Mutating a minibinder against a lipocalin-like protein

The target was a lipocalin-like domain-containing protein from Adhaeribacter.

Target sequence: MKNVKLLPVLFIVLLTFNACDKDDDDSKTQTKAELIADKNWVLTAYTSKENNDPVVDEFVYYDACEKDDVLRFSKNGTYEVNEGATKCNSADPQVSENGTWSITDDTLALTEAGSSLTNNAKINELSKSKLVISATQTYQNETYVETYTFLVK

Starting binder sequence: PLSPDLRAHAVAALRFAAENPGRLYATKRLRRVFRRAQRLLAFLLRRILGEDPELSPLYDPERRRFKDPERSAPYLIEKMRRVLRAAA

In silico complex, binder last:
């Protein structure tokens, strides 16, 4: 067994933000893949919600050293998470995660290297400077939703 | 019964917690993984088991996750294993 430890980290790392920019497109329409690729995405918000209960802010539980990670998608279908300027432990690797990604319609699919499990997230918003994705789990008509907001740095 | 996708995510969370005893917050990556694993397991176990004398005292209803991940992890692992065997 080699794949389990990687799945939840991917979702956690992929997801937070502030909105910073407005979409102003004047010459052509970009695909979702073109918008998401080759940008430094930094998490600024992370929330969870069960059913219709109040939203819980999960980002407040991140330490400062966890808030400068950079998520980068390459056009060749790979992604990387770089620990950024700070590490919580000096022995941590600078690149903490890598794998493959694809987009089909509004679904961003991520598979970490060495994992057989693909994580699917809905793309709720994607512009030149903002990415909002969510992941939903359902049990007997009850839902658990995590939402992650990234801004370009 | 758990859907195949939800079962796969629950199995993933369980294995990761079981394979990293005493190291839940040792690295930035492990912290992120265990925060999410605890949330998923909390969501599932509370709905599958209801009130549980070992888990309920450890649960934080405002955060919808378990307090003190290192204390709660052994119970989450044991109880989720039991659920997965029974739901097969």
């Amino acid at each position: 067994m080699k794949n389990v430890k990687l799945l939840p980290v991917l979702f956690i790392v992929l997801l937070t933000f502030n909105a910073c920019d407005k979409d102003d497109d004047d010459s052509k329409t970009q695909t979702k893949a073109e918008l998401i690729a080759d940008k430094n995405w930094v998490l600024t918000a992370y929330t969870s919600k069960e059913n219709n209960d109040p939203v819980v802010d999960e980002f407040v539980y991140y330490d400062a050293c966890e808030k400068d990670d950079v998520l980068r998608f390459s056009k060749n279908g790979t992604y990387e998470v770089n620990e950024g300027a700070t590490k919580c432990n000096s022995a941590d690797p600078q690149v903490s995660e890598n794998g493959t990604w694809s987009i089909t319609d509004d679904t961003l699919a991520l598979t970490e290297a060495g994992s057989s499990l693909t994580n699917n997230a809905k793309i709720n918003e994607l512009s030149k400077s903002k990415l909002v994705i969510s992941a939903t789990q359902t049990y007997q008509n009850e839902t658990y939703v995590e939402t992650y907001t990234f801004l370009v740095k | 019964p758990l859907s195949p996708d939800l079962r796969a995510h629950a199995v993933a969370a369980l294995r990761f917690a079981a394979e990293n005893p005493g190291r839940l917050y040792a690295t930035k990556r492990l912290r992120r993984v265990f925060r999410r694993a605890q949330r998923l397991l909390a969501f599932l176990l509370r709905r599958i088991l209801g009130e549980d004398p070992e888990l309920s005292p450890l649960y934080d209803p405002e955060r919808r996750r378990f307090k003190d991940p290192e204390r709660s992890a052994p119970y989450l692992i044991e109880k989720m294993r039991r659920v997965l065997r029974a739901a097969a």

All structures and binding effects described here were predicted by computer, not measured.

The first design changed L to V at position 40, in the binder's second helix. It scored far below the starting binder, which remained the running best. L40 had rested against the target's Q137, and with valine the model could not place the binder reliably. The shorter, β-branched side chain may have lacked the reach, or suited the helix less well.

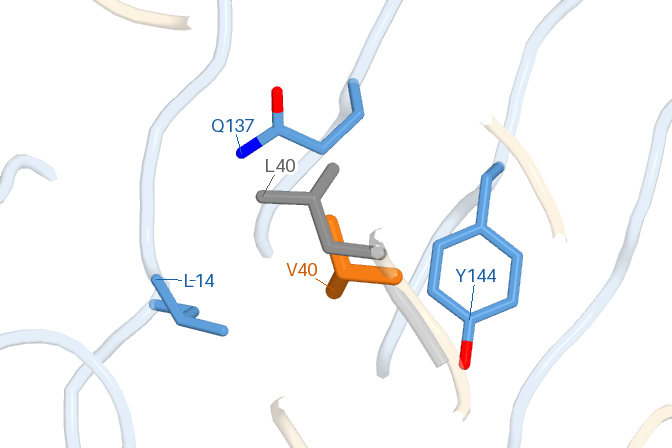
L to V at position 40 near target L14, Q137 and Y144, with the old side chain gray, the new one orange and target residues blue. In every panel, a dashed line is a polar contact in that particular model; the description keeps to bonds found in a majority of the models.

Next came E to D at position 19, in the first helix. This mutation was predicted to be neutral and was not kept. E19 had formed a salt bridge with the target's K5, whereas the shorter aspartate found no lasting partner. That bridge apparently contributed little.

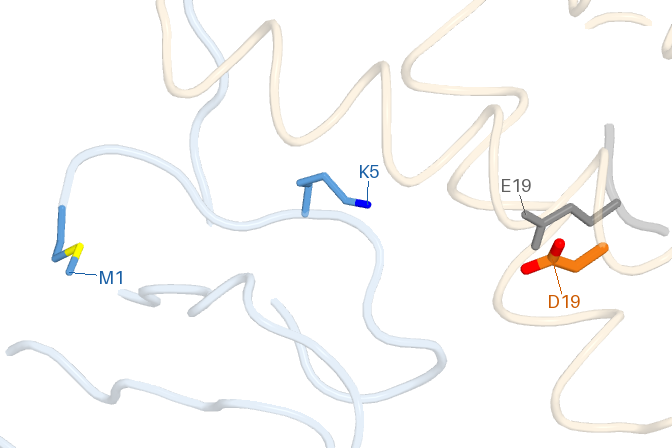
E to D at position 19, with target M1 and K5.

With L to H at position 30, in the second helix, the modelled interaction got stronger, and this design became the running best. Neither side chain held a contact with the target. Nearby, binder K28 gained packing against target K87, and binder R31 against target E66, while a few contacts elsewhere were lost. Any benefit was probably indirect, and the contacts do not settle its cause.

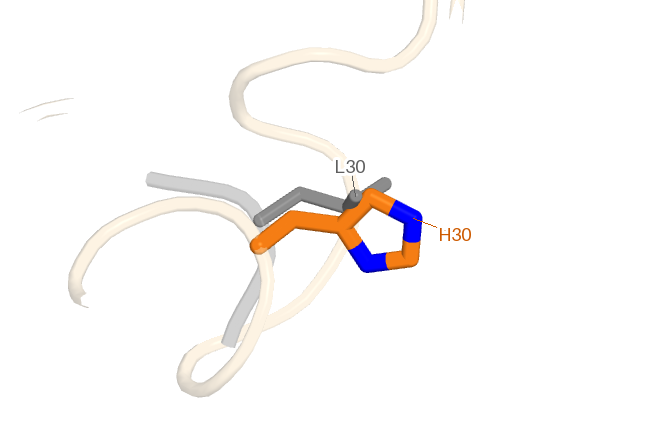
L to H at position 30, with no target residue close enough to draw.

On that background, L to K at position 6, in the first helix, was predicted to be strongly deleterious. The leucine had lain against the target's Q137 and Y139, but lysine only grazed T136 and Q137. The binder shifted, and its L2 also lost hold of Y139. A charged tip seems a poor substitute for a hydrocarbon surface beside this aromatic ring.

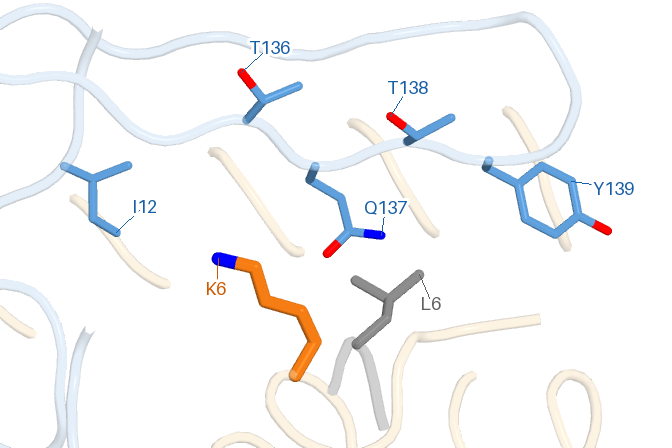
L to K at position 6, with target residues including T136, Q137 and Y139.

A design with L to M at position 2, in the binder's N-terminal loop, scored below the running best. Methionine still packed against the target's Y139, and the neighbouring binder residues gained hydrogen bonds to the target. However, binder L6 lost its contact with Y139, and binder L40 with Q137. Perhaps leucine's branched shape supported the surrounding packing better.

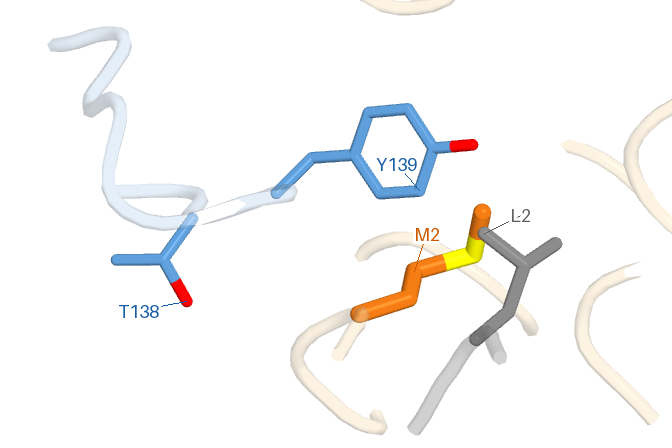
L to M at position 2, with target T138 and Y139.

Changing I to V at position 48, in the second helix, left the modelled interaction about as strong, so isoleucine stayed. The smaller valine gave up the contact with the target's Y139. Meanwhile, binder R46 gained a salt bridge to target E142 and binder F43 reached target Q137, which may have offset the losses.

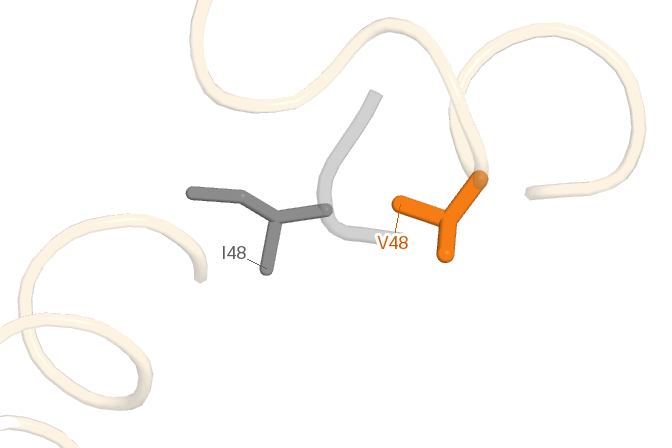
I to V at position 48, with the old binder laid onto the new pose and no target residue close enough to draw.

When the mutation was L to H at position 2, the modelled interaction got much weaker. Unlike leucine or methionine, histidine failed to stay against the target's Y139. Together, these results suggest that the position needs a hydrophobic side chain, with leucine the best fit of those tried.

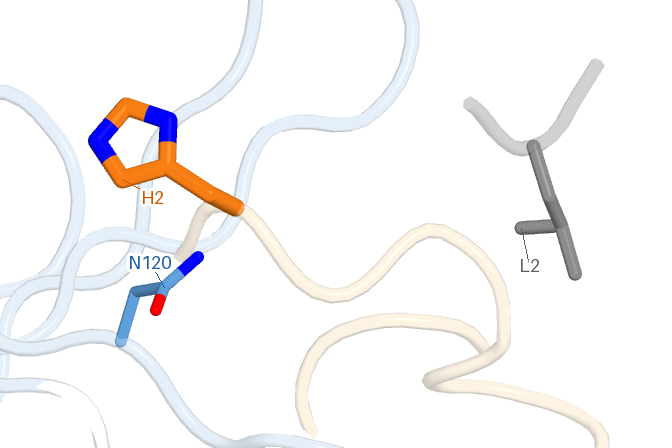
L to H at position 2, with the old binder laid onto the new pose and target N120 drawn.

The following design carried F to A at position 43, in the second helix, and scored far below the running best. The phenylalanine ring had nestled among the target's E50, Y139, E142, T143 and Y144. Without it, no dependable arrangement of the complex emerged. A methyl group presumably could not fill that space.

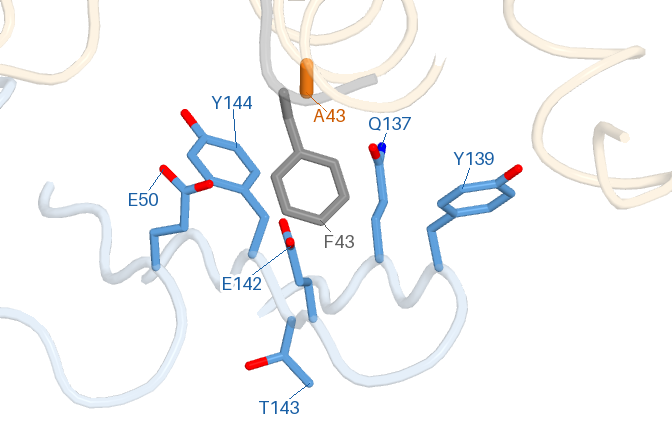
F to A at position 43, with target E50, Q137, Y139, E142, T143 and Y144.

One helical turn along, R to A at position 47 was predicted to be beneficial, and it joined H30 in the running best. Arginine had formed salt bridges with the target's E50 and E142 and leaned on Y139, while alanine simply packed against E142. Binder R46 now paired with E50, and binder F43 reached target Q137. Removing a bulky side chain may have let its neighbours settle, with another arginine taking over part of its role.

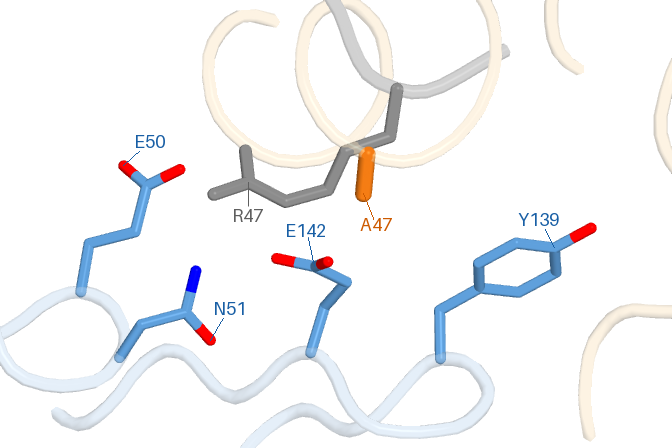
R to A at position 47, with target E50, N51, Y139 and E142.

Against this new running best, K to Y at position 28, near the start of the second helix, scored far lower. The lysine had sat in an acidic pocket of the target, forming salt bridges with D68, D69 and E83 and hydrogen bonds to the backbone of C65, E83 and T86. With tyrosine, the binder's placement became uncertain. A bulky, neutral ring probably could not replace an ammonium group among so many oxygens.

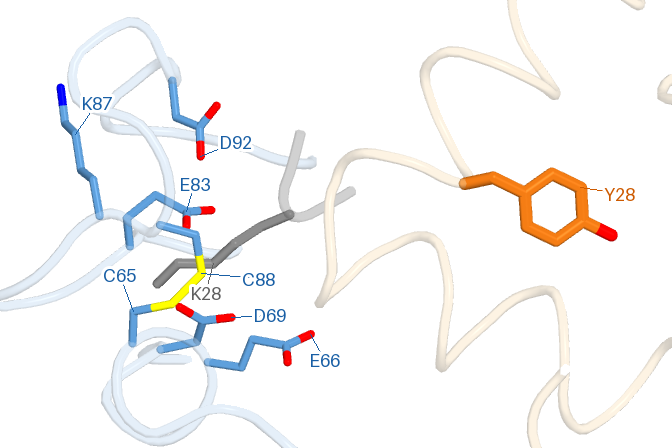
K to Y at position 28, with the variant laid onto the earlier design's pose and target residues including C65, E66, D69 and E83.

For K to R at position 28, the prediction was neutral, and lysine was retained. Arginine formed salt bridges with the target's E66 and D69, hydrogen bonded to the E66 backbone, and still packed against E83 and C88. The pocket seemed to accept a different bonding pattern as long as the positive charge remained.

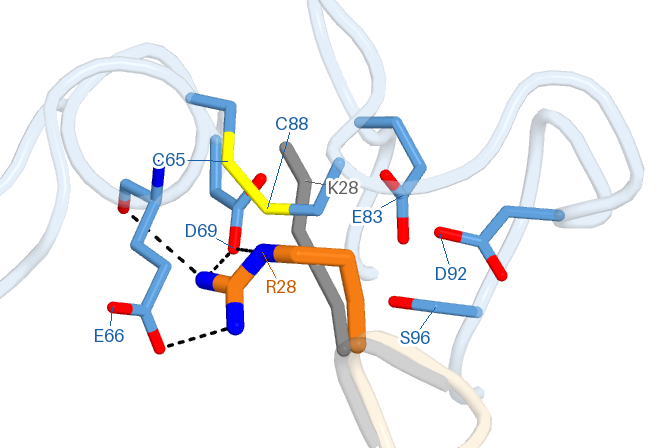
K to R at position 28, with target residues including E66, D69, E83 and C88.

Another design put K to L at position 28, and the modelled interaction became far weaker. Leucine made no persistent contact with the target. The binder moved, and its R29 lost the salt bridge to target E112. Since both uncharged replacements fared poorly while arginine was tolerated, charge was the likely requirement.

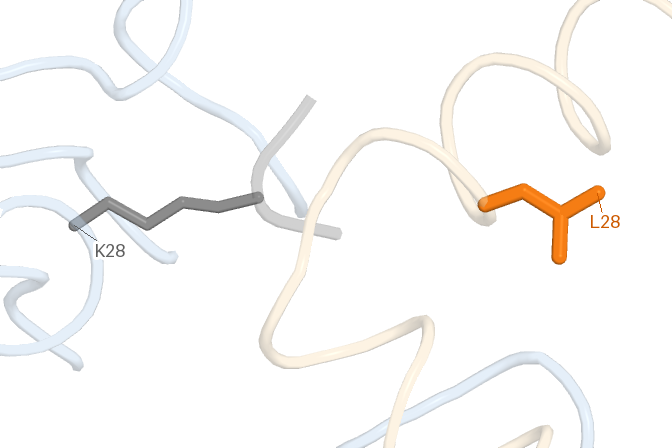
K to L at position 28, with the old binder laid onto the new pose and no target residue close enough to draw.

The mutation F to N at position 43 was predicted to be severely deleterious. In the running best, the ring touched the target's E50, Q137, E142, T143 and Y144. With asparagine, as with alanine, the model found no convincing fit. This site appears to need a large nonpolar surface, which a small amide cannot offer.

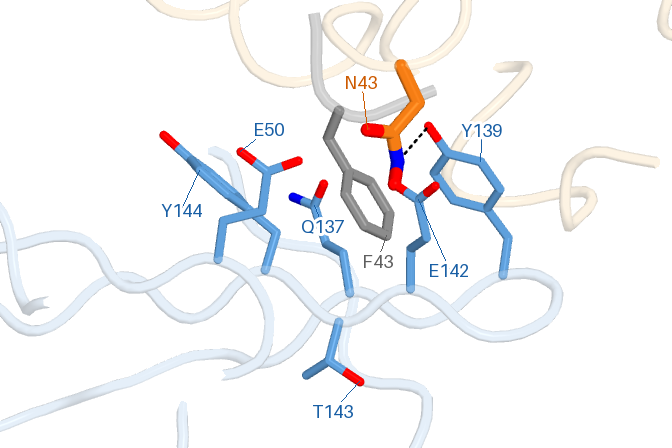
F to N at position 43, with target E50, Q137, Y139, E142, T143 and Y144.

In a binder loop, E to Q at position 62 scored about level with the running best and was not adopted. Both side chains only brushed the target's Y61. At the edge of the interface, removing this negative charge seemed to matter little.

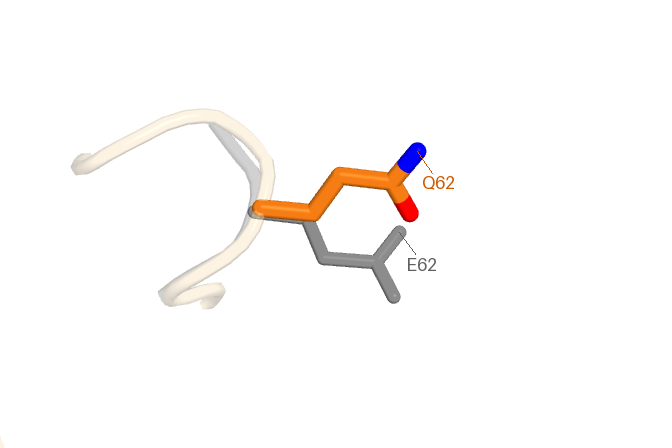
E to Q at position 62, with no target residue close enough to draw.

With A to S at position 47, the design scored below the running best. Serine lost alanine's packing against the target's E142, the binder shifted, and its I48 came away from target Y139. Given that alanine outscored both arginine and serine, the position may prefer a side chain that is both small and nonpolar. Serine's lower helix propensity could also have contributed.

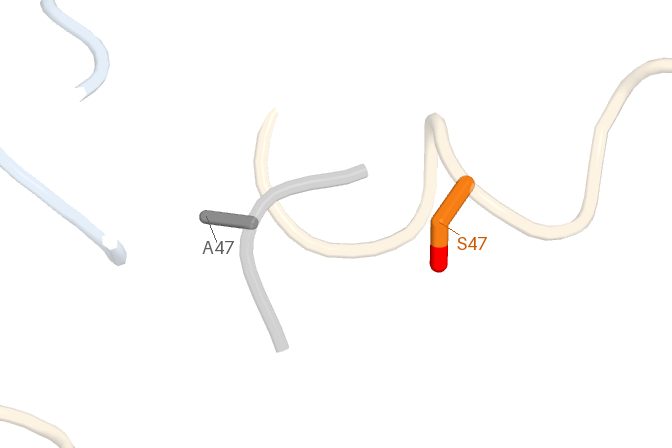
A to S at position 47, with the old binder laid onto the new pose and no target residue close enough to draw.

The best design overall therefore combined L to H at position 30 with R to A at position 47. It scored far above the starting binder, and its interface was predicted with confidence.

Final binder sequence: PLSPDLRAHAVAALRFAAENPGRLYATKRHRRVFRRAQRLLAFLLRAILGEDPELSPLYDPERRRFKDPERSAPYLIEKMRRVLRAAA

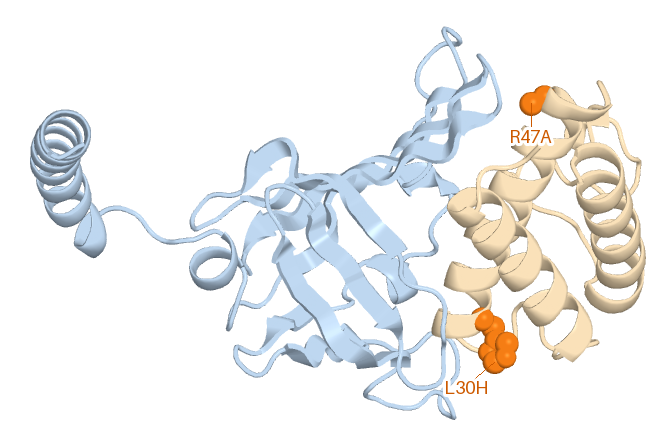
The final complex, with the target pale blue, the binder pale orange and the side chains that differ from the start as orange spheres.

For this target, the predictions favored two anchors on the binder's second helix. One was a positive charge at position 28, lysine or arginine, in the acidic pocket around target D69 and E83. The other was a large hydrophobic side chain, phenylalanine, at position 43 beside target E50 and Y144. Between them, binder R29, R31, R32, R35 and R39 paired with target carboxylates, though none was tested by mutation.

The predictions also favored leucine at binder positions 2, 6 and 40, alanine at 47 and, for unclear reasons, histidine at 30. Positions 19, 48 and 62 tolerated conservative changes. They argued against an uncharged residue at 28, a small one at 43, valine at 40, methionine at 2, and polar or charged replacements at 2, 6 and 47, even where arginine at 47 could form salt bridges.